Target, a DNA repair ATPase from Pasteurellaceae (possibly a single domain of it): MNTLAKLLTEAIKQAEQERVKYEEKIKGLNQTILAYQTALNHAKEAIFSSNKKSRNVRFQSSPRQLVAHILKNEPNRWFSTNEITRQTMELDNQPVDDSLPRLHLQTIHSTLNHLVKQSLVEKKLEGKTCYWRLHR

Starting design, a 73-residue minibinder: MSLEQKRFIANMYAEFFLEVKNKYEMQYTVNNFLDDASDFVSPERLAYFRRQLNRFARAGDKEAAIRFLREIF

Predicted complex (target, then binder):
Amino acid sequence: MNTLAKLLTEAIKQAEQERVKYEEKIKGLNQTILAYQTALNHAKEAIFSSNKKSRNVRFQSSPRQLVAHILKNEPNRWFSTNEITRQTMELDNQPVDDSLPRLHLQTIHSTLNHLVKQSLVEKKLEGKTCYWRLHR
Amino acid sequence: MSLEQKRFIANMYAEFFLEVKNKYEMQYTVNNFLDDASDFVSPERLAYFRRQLNRFARAGDKEAAIRFLREIF
């Protein structure tokens, strides 16, 4: 083997060794990028879950259980949506003003409509007021 | 259901929109109205209400939702 062939053989070997070092660095960076992408996805999910939970809670107790308590206590009485909303807020230990928050009213109205569809509550509309009573 | 009763229900949801503060409350209110209305409007008319109200909810345009609800009956 002549002197030039030996020098070229060693140069090729060193270039190949250096290439392997860069391939290992690339592999490490790809693992790091994947780890950051995974963490980013978890962070997005945590923000979404926290925001969803905090925006949807109107009552500490179940609105369904609160409504059931009120209607069962006076099973023959027709209640307006406002009356039920006020009494559910009082049972849930919330402050109740002369004017009721509209989103509480909506929650109670929706709860009562679901109970009507299950044949547990009767509904009637008289004028501009919805009335509700326990289904017999 | 009489036309007056339908107007009452629609106006009730228009008033619910007055206190809506964010996109989730917008969509919550839209879904509740559509669920309530499904009992007294045709499927074709309900689909129209769904398209319009979902467009307003995506845009965050509660004033358009209020005007729409006050005018559909």

The site centers on the target helix running from R102 to K117, flanked by R58 in a loop and K123 and L125 in a strand. The binder's first helix covers target R102, L105, Q106, H109 and L125, while its second follows the target helix from L103 to K117. Every structure and binding outcome here is a prediction, with no measured affinity behind it.

Y24L/E25V is a poorer predicted binder than the starting design. Both positions lie in the binder's second helix. Y24 only grazes target R55, and leucine finds no lasting partner. V25 stays against target L103 but cannot form the salt bridge E25 makes with target R58. That lost charge pair is a plausible cause, though the substitutions are not separated.

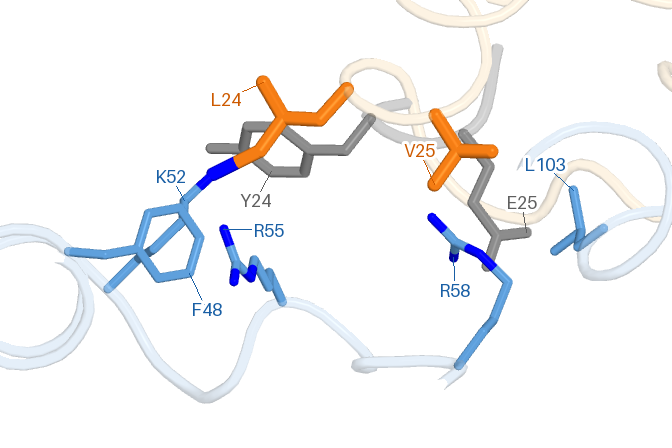
Y24L/E25V near target R55, R58 and L103, with old side chains gray, new ones orange and target residues blue. These views use one predicted model apiece and draw its polar contacts as dashes; the description keeps to bonds found in a majority of the models.

N32T/D36H, further along the same helix, is a far poorer predicted binder and has no reliable docked structure. Binder N32 originally hydrogen-bonds to target Q106, while D36 hydrogen-bonds to target H109 and N113 and pairs with K123. Threonine is shorter and histidine lacks the negative charge, so either could disturb this network.

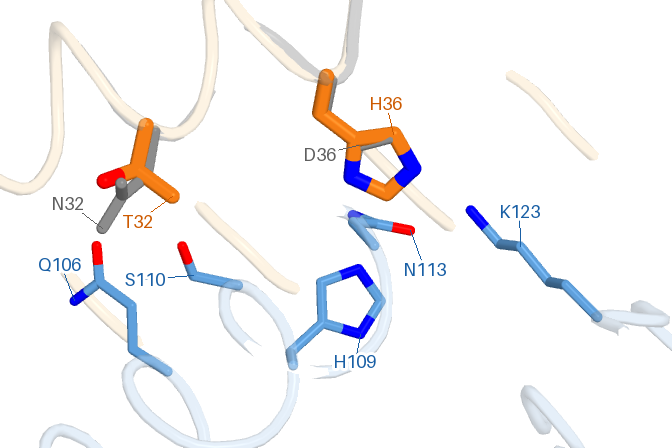
N32T/D36H overlaid on the earlier pose, near target Q106, H109, N113 and K123.

Y13W/D35E gives a poorer predicted binder. In the first helix, tryptophan rests against target Q106 and H109, which tyrosine only brushes. E35 keeps its backbone hydrogen bond to target K117 and adds a bond to H114, but trades the K117 salt bridge for packing. Binder N32 and S38 also gain contacts, so the contacts do not readily explain the decline.

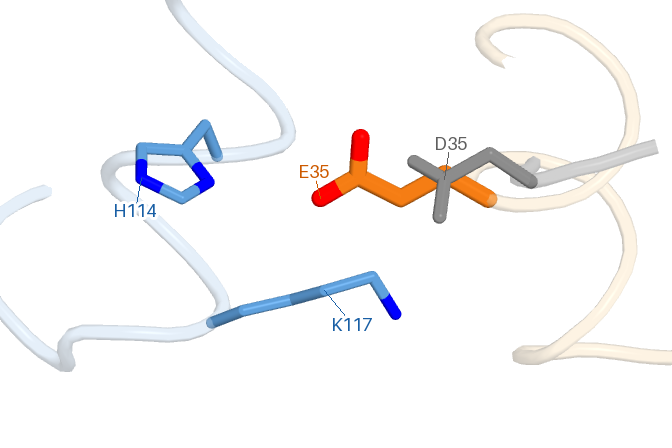
D35E beside target H114 and K117.

With Q5K/F8L, predicted binding is far poorer and the docking becomes uncertain. Both original residues, early in the first helix, lie against target L125, and F8 also reaches K128 and T129. A new positive charge near the target's lysines may be unfavorable, but the loss of the ring could also contribute.

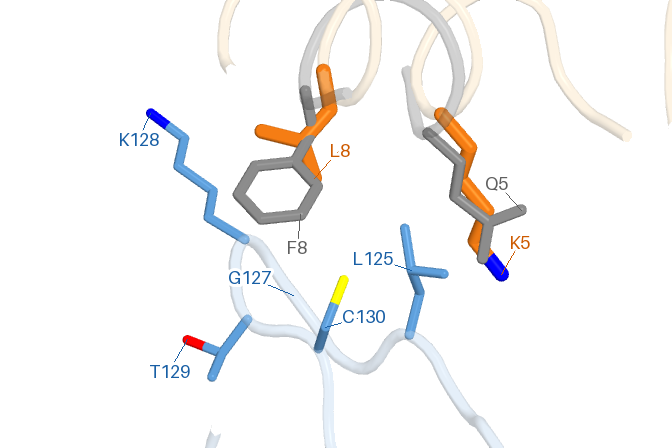
Q5K/F8L near target L125, K128 and T129.

Y24D/T29Q is also a far poorer predicted binder, without a dependable placement. Binder Y24 is peripheral, whereas T29 both touches and hydrogen-bonds to target Q106. The longer glutamine may not fit that close contact, although Y24D cannot be cleared.

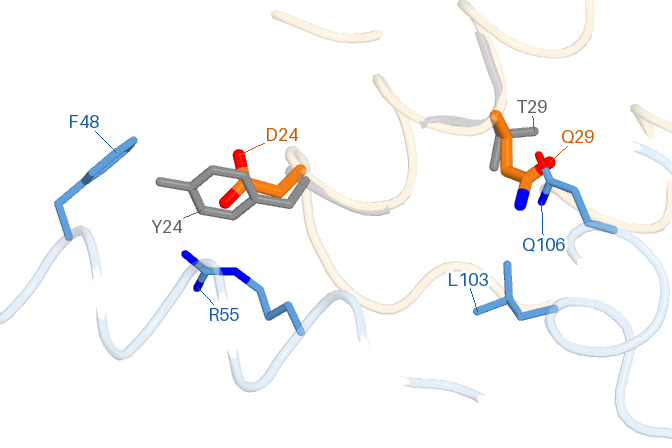
Y24D/T29Q overlaid on the earlier pose, near target R55 and Q106.

F16Y/D36Q yields a far poorer predicted binder whose position on the target is unresolved. Binder F16, in the first helix, sits against target R102, L105 and Q106. Tyrosine adds a hydroxyl there, while glutamine at 36 removes the charge that pairs with target K123. This variant alone cannot say which matters.

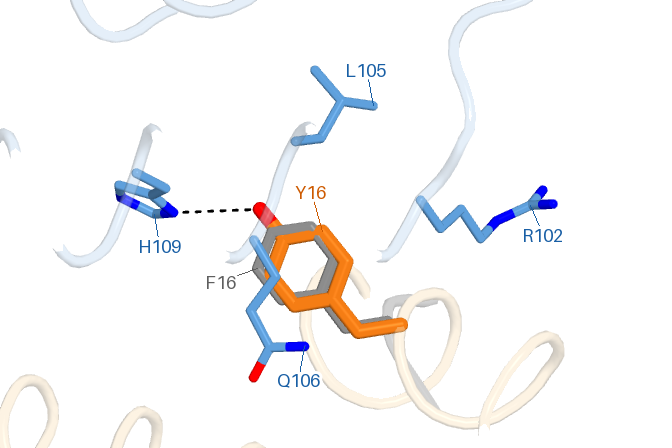
F16Y beside target R102, L105, Q106 and H109.

M12E/E15Q is a far poorer predicted binder, again with no trustworthy complex. In the first helix, M12 lies against target H109 and E15 makes a backbone hydrogen bond with target R102. Placing a carboxylate at a nonpolar contact could be costly, as could removing one near an arginine.

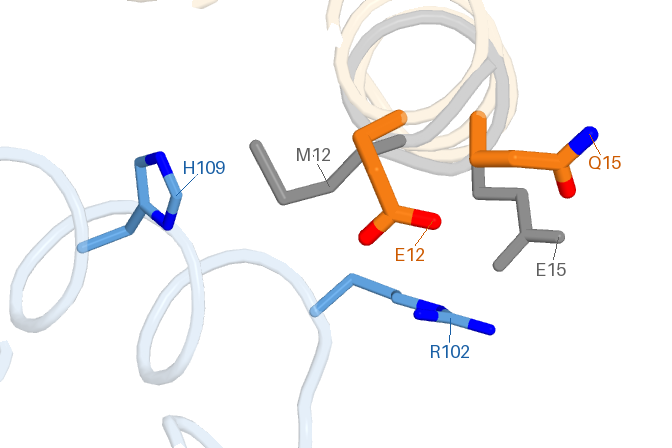
M12E/E15Q near target H109 and R102.

E15D leaves predicted binding about the same. The shorter acid loses the hydrogen bond and only skims target R102, and binder F8 slips off target T129. Neither contact appears essential.

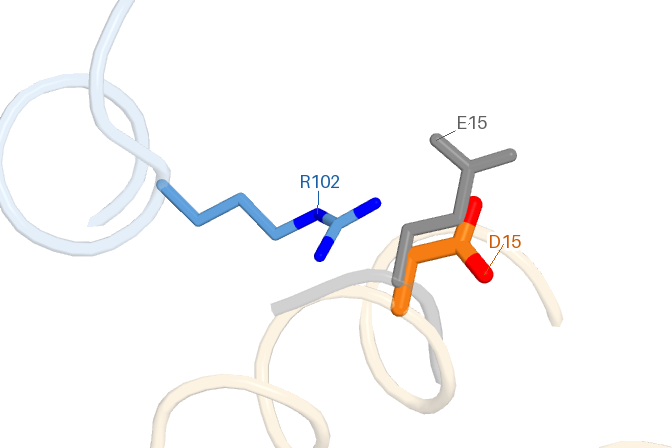
E15D beside target R102.

F16L alone makes a far poorer predicted binder that fails to dock convincingly. Leucine is still hydrophobic, but it presumably cannot replace the broad ring against target L105 and Q106.

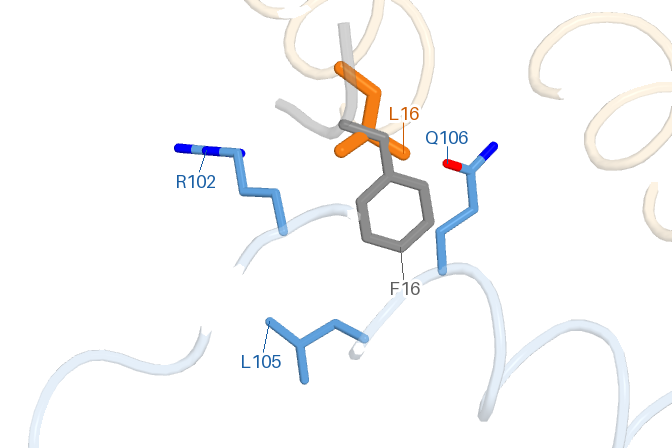
F16L near target R102, L105 and Q106.

E25P is a far poorer predicted binder, with no credible binding geometry. Proline removes the acid that pairs with target R58 and may also distort the binder's second helix where it meets target L103.

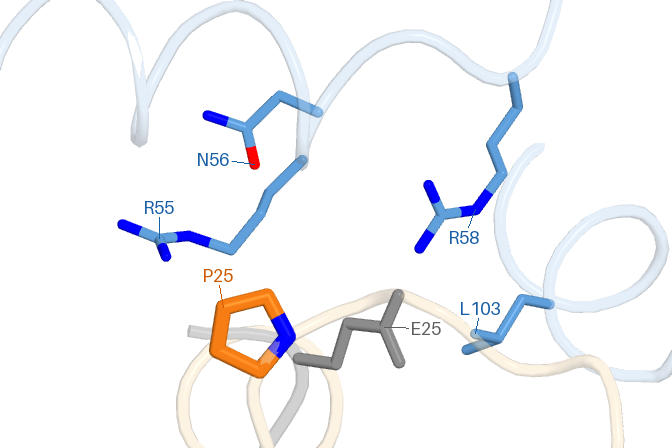
E25P overlaid on the earlier pose, near target R58 and L103.

D36E is a better predicted binder and replaces the starting sequence as the best design so far. Glutamate keeps the hydrogen bonds to target H109 and N113 and the salt bridge to K123, and it now also lies against N113. The extra methylene seems to improve the fit while preserving the charge.

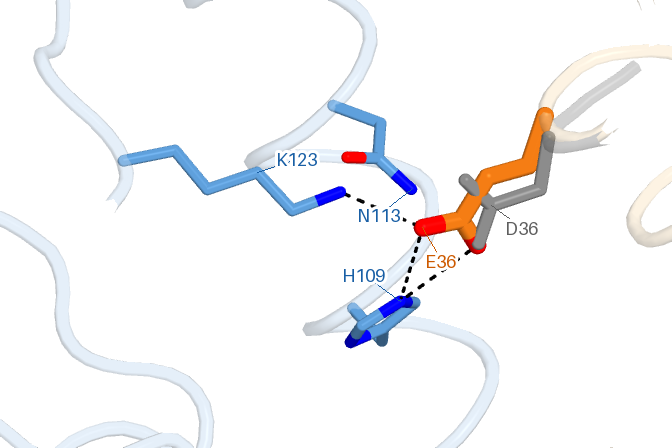
D36E among target H109, N113 and K123.

F16Y, on the D36E background, is a comparable predicted binder and is not kept. The ring stays against target L105 and Q106 and now touches and hydrogen-bonds to H109. Binder Y13 also settles against target H109, while binder Y28 loses a hydrogen bond to target T107. This tolerance points to D36Q as the likelier problem in F16Y/D36Q, though the backgrounds differ.

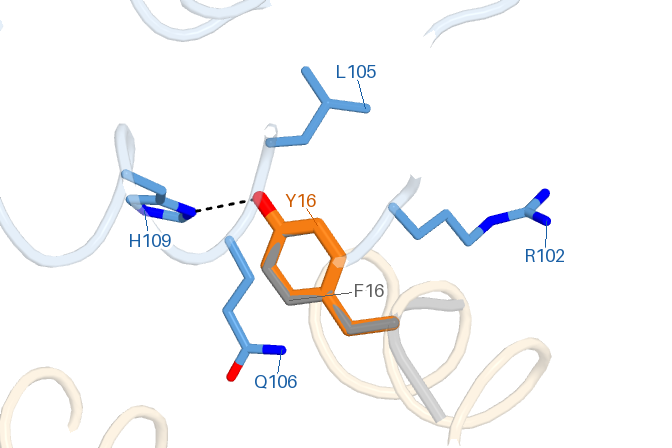
F16Y near target L105, Q106 and H109.

E19D/D35Y gives a better predicted binder, and both substitutions carry forward. In the first helix, D19 keeps the salt bridge and packing with target R102 but loses the hydrogen bond to its backbone. Y35 gives up the salt bridge to target K117, retains the backbone hydrogen bond, and spreads across N113, H114 and K117. Binder S38 gains a bond to target K117, while Y28 loses its bond to target T107. The ring's wider coverage may explain the gain, but neither substitution is tested alone.

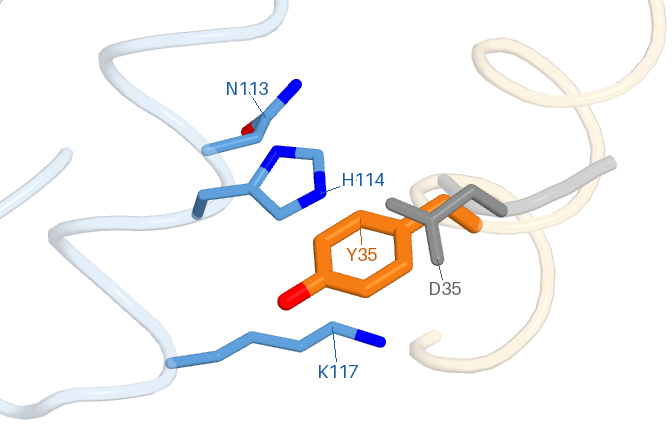
D35Y beside target N113, H114 and K117.

F8V/E25D is a better predicted binder and becomes the best design so far. Valine keeps the contacts F8 has with target L125 and K128, so a ring seems unnecessary there. E25 by now only grazes target R58 and L103, whereas D25 restores both the salt bridge and the packing and adds a hydrogen bond to target N56. Binder Y28 regains its bond to target T107. The shorter acid appears to suit this loop, though V8 may share the credit.

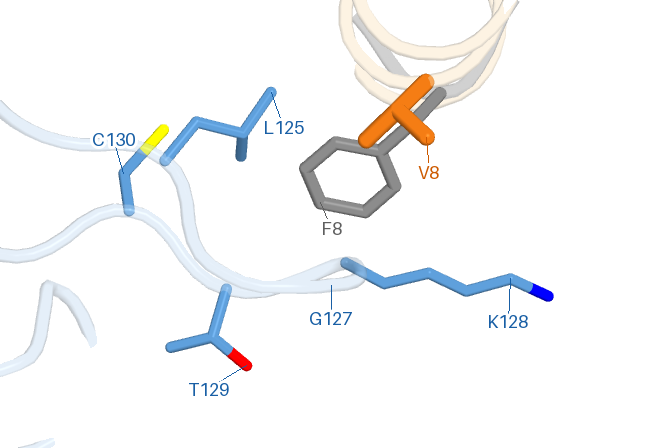
F8V near target L125 and K128.

Y28F makes little difference to predicted binding and is not adopted. The ring, in the second helix, remains against target Q106, while the hydrogen bond to target T107 disappears with the hydroxyl. That bond appears dispensable.

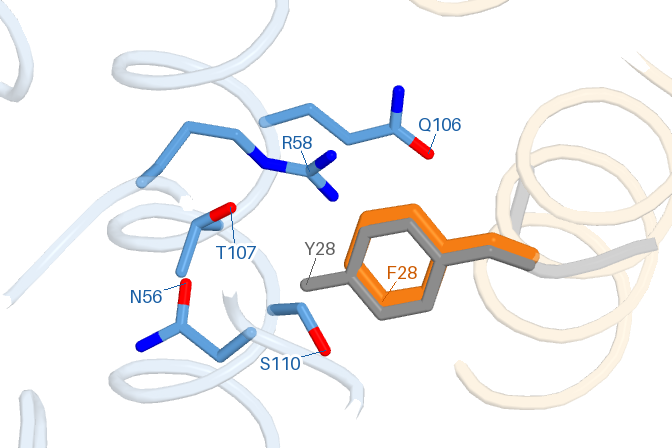
Y28F beside target Q106 and T107.

F16L, made in the best design so far, is again a far poorer predicted binder. Leucine touches target R102 and Q106 but no longer reaches L105. Binder Y28 and N32 also lose their hydrogen bonds to target T107 and Q106, respectively. An aromatic ring at 16 may therefore help seat both binder helices.

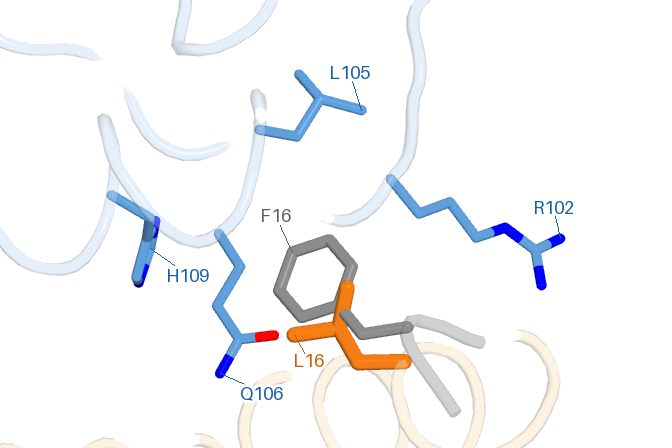
F16L near target R102, L105, Q106 and H109.

M12K/Y35A produces a far poorer predicted binder. Lysine leaves target H109, the partner of M12, to touch C130 and hydrogen-bond to the backbone of K128. Alanine keeps the backbone bond with target K117 but gives up the ring's coverage of N113, H114 and K117. The new contacts seem not to compensate, and either loss could dominate.

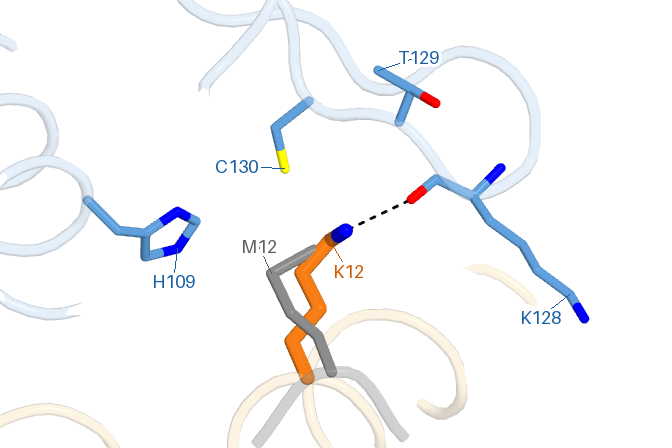
M12K near target H109, K128 and C130.

Y13N/E36S is a far poorer predicted binder and cannot be placed reliably. Binder Y13 has only glancing contact with target Q106, H109 and N113. Serine at 36 is uncharged and probably too short to link target H109, N113 and K123, making it the likelier cause, although Y13N may contribute.

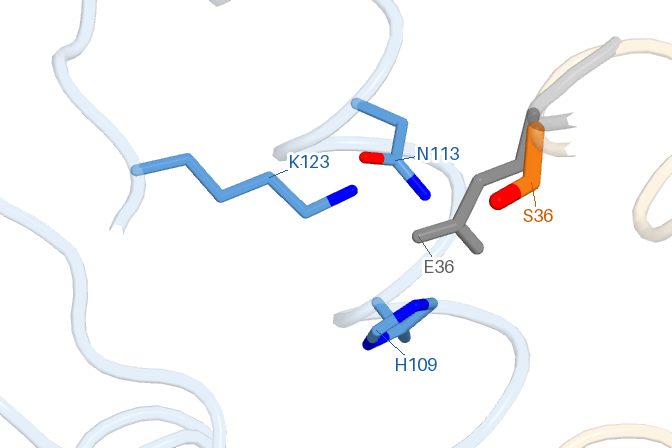
Y13N/E36S, showing E36S overlaid on the earlier pose near target H109, N113 and K123.

The best design overall carries F8V/E19D/E25D/D35Y/D36E. It is a far better predicted binder than the starting design, and its interface is modelled with confidence.

Final sequence: MSLEQKRVIANMYAEFFLDVKNKYDMQYTVNNFLYEASDFVSPERLAYFRRQLNRFARAGDKEAAIRFLREIF

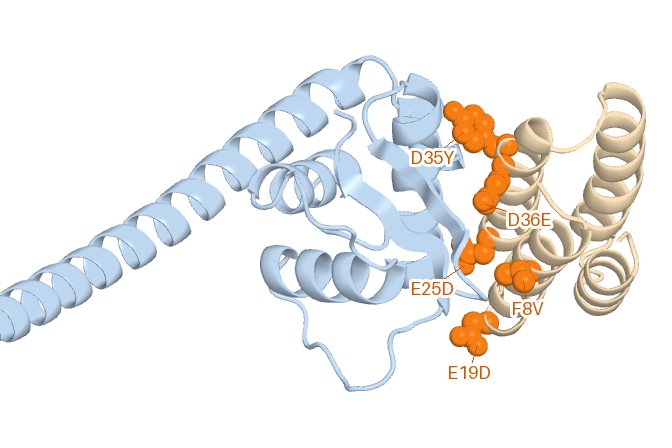
The final complex, with the target pale blue, the binder pale orange and side chains that differ from the start as orange spheres.

Against this target, the predictions favor acids facing the basic rim and aromatic rings covering the central helix. The clearest preferences are an aromatic residue at binder position 16, against target L105 and Q106, and glutamate at 36, linking target H109, N113 and K123. Paired substitutions also support aspartate at 19 for target R102, aspartate at 25 for target N56 and R58, and tyrosine at 35 across target N113, H114 and K117.

Binder M12 against target H109, and T29 and N32 hydrogen-bonding to target Q106, are worth retaining, though each is changed only alongside another residue. Valine appears sufficient at binder position 8 beside target L125, position 15 accepts either acid, and 28 accepts either tyrosine or phenylalanine. The predictions argue against leucine at 16 and proline at 25. On the weaker evidence of paired changes, they also disfavor removing the acid at 25 or 36 and placing a charge at 12.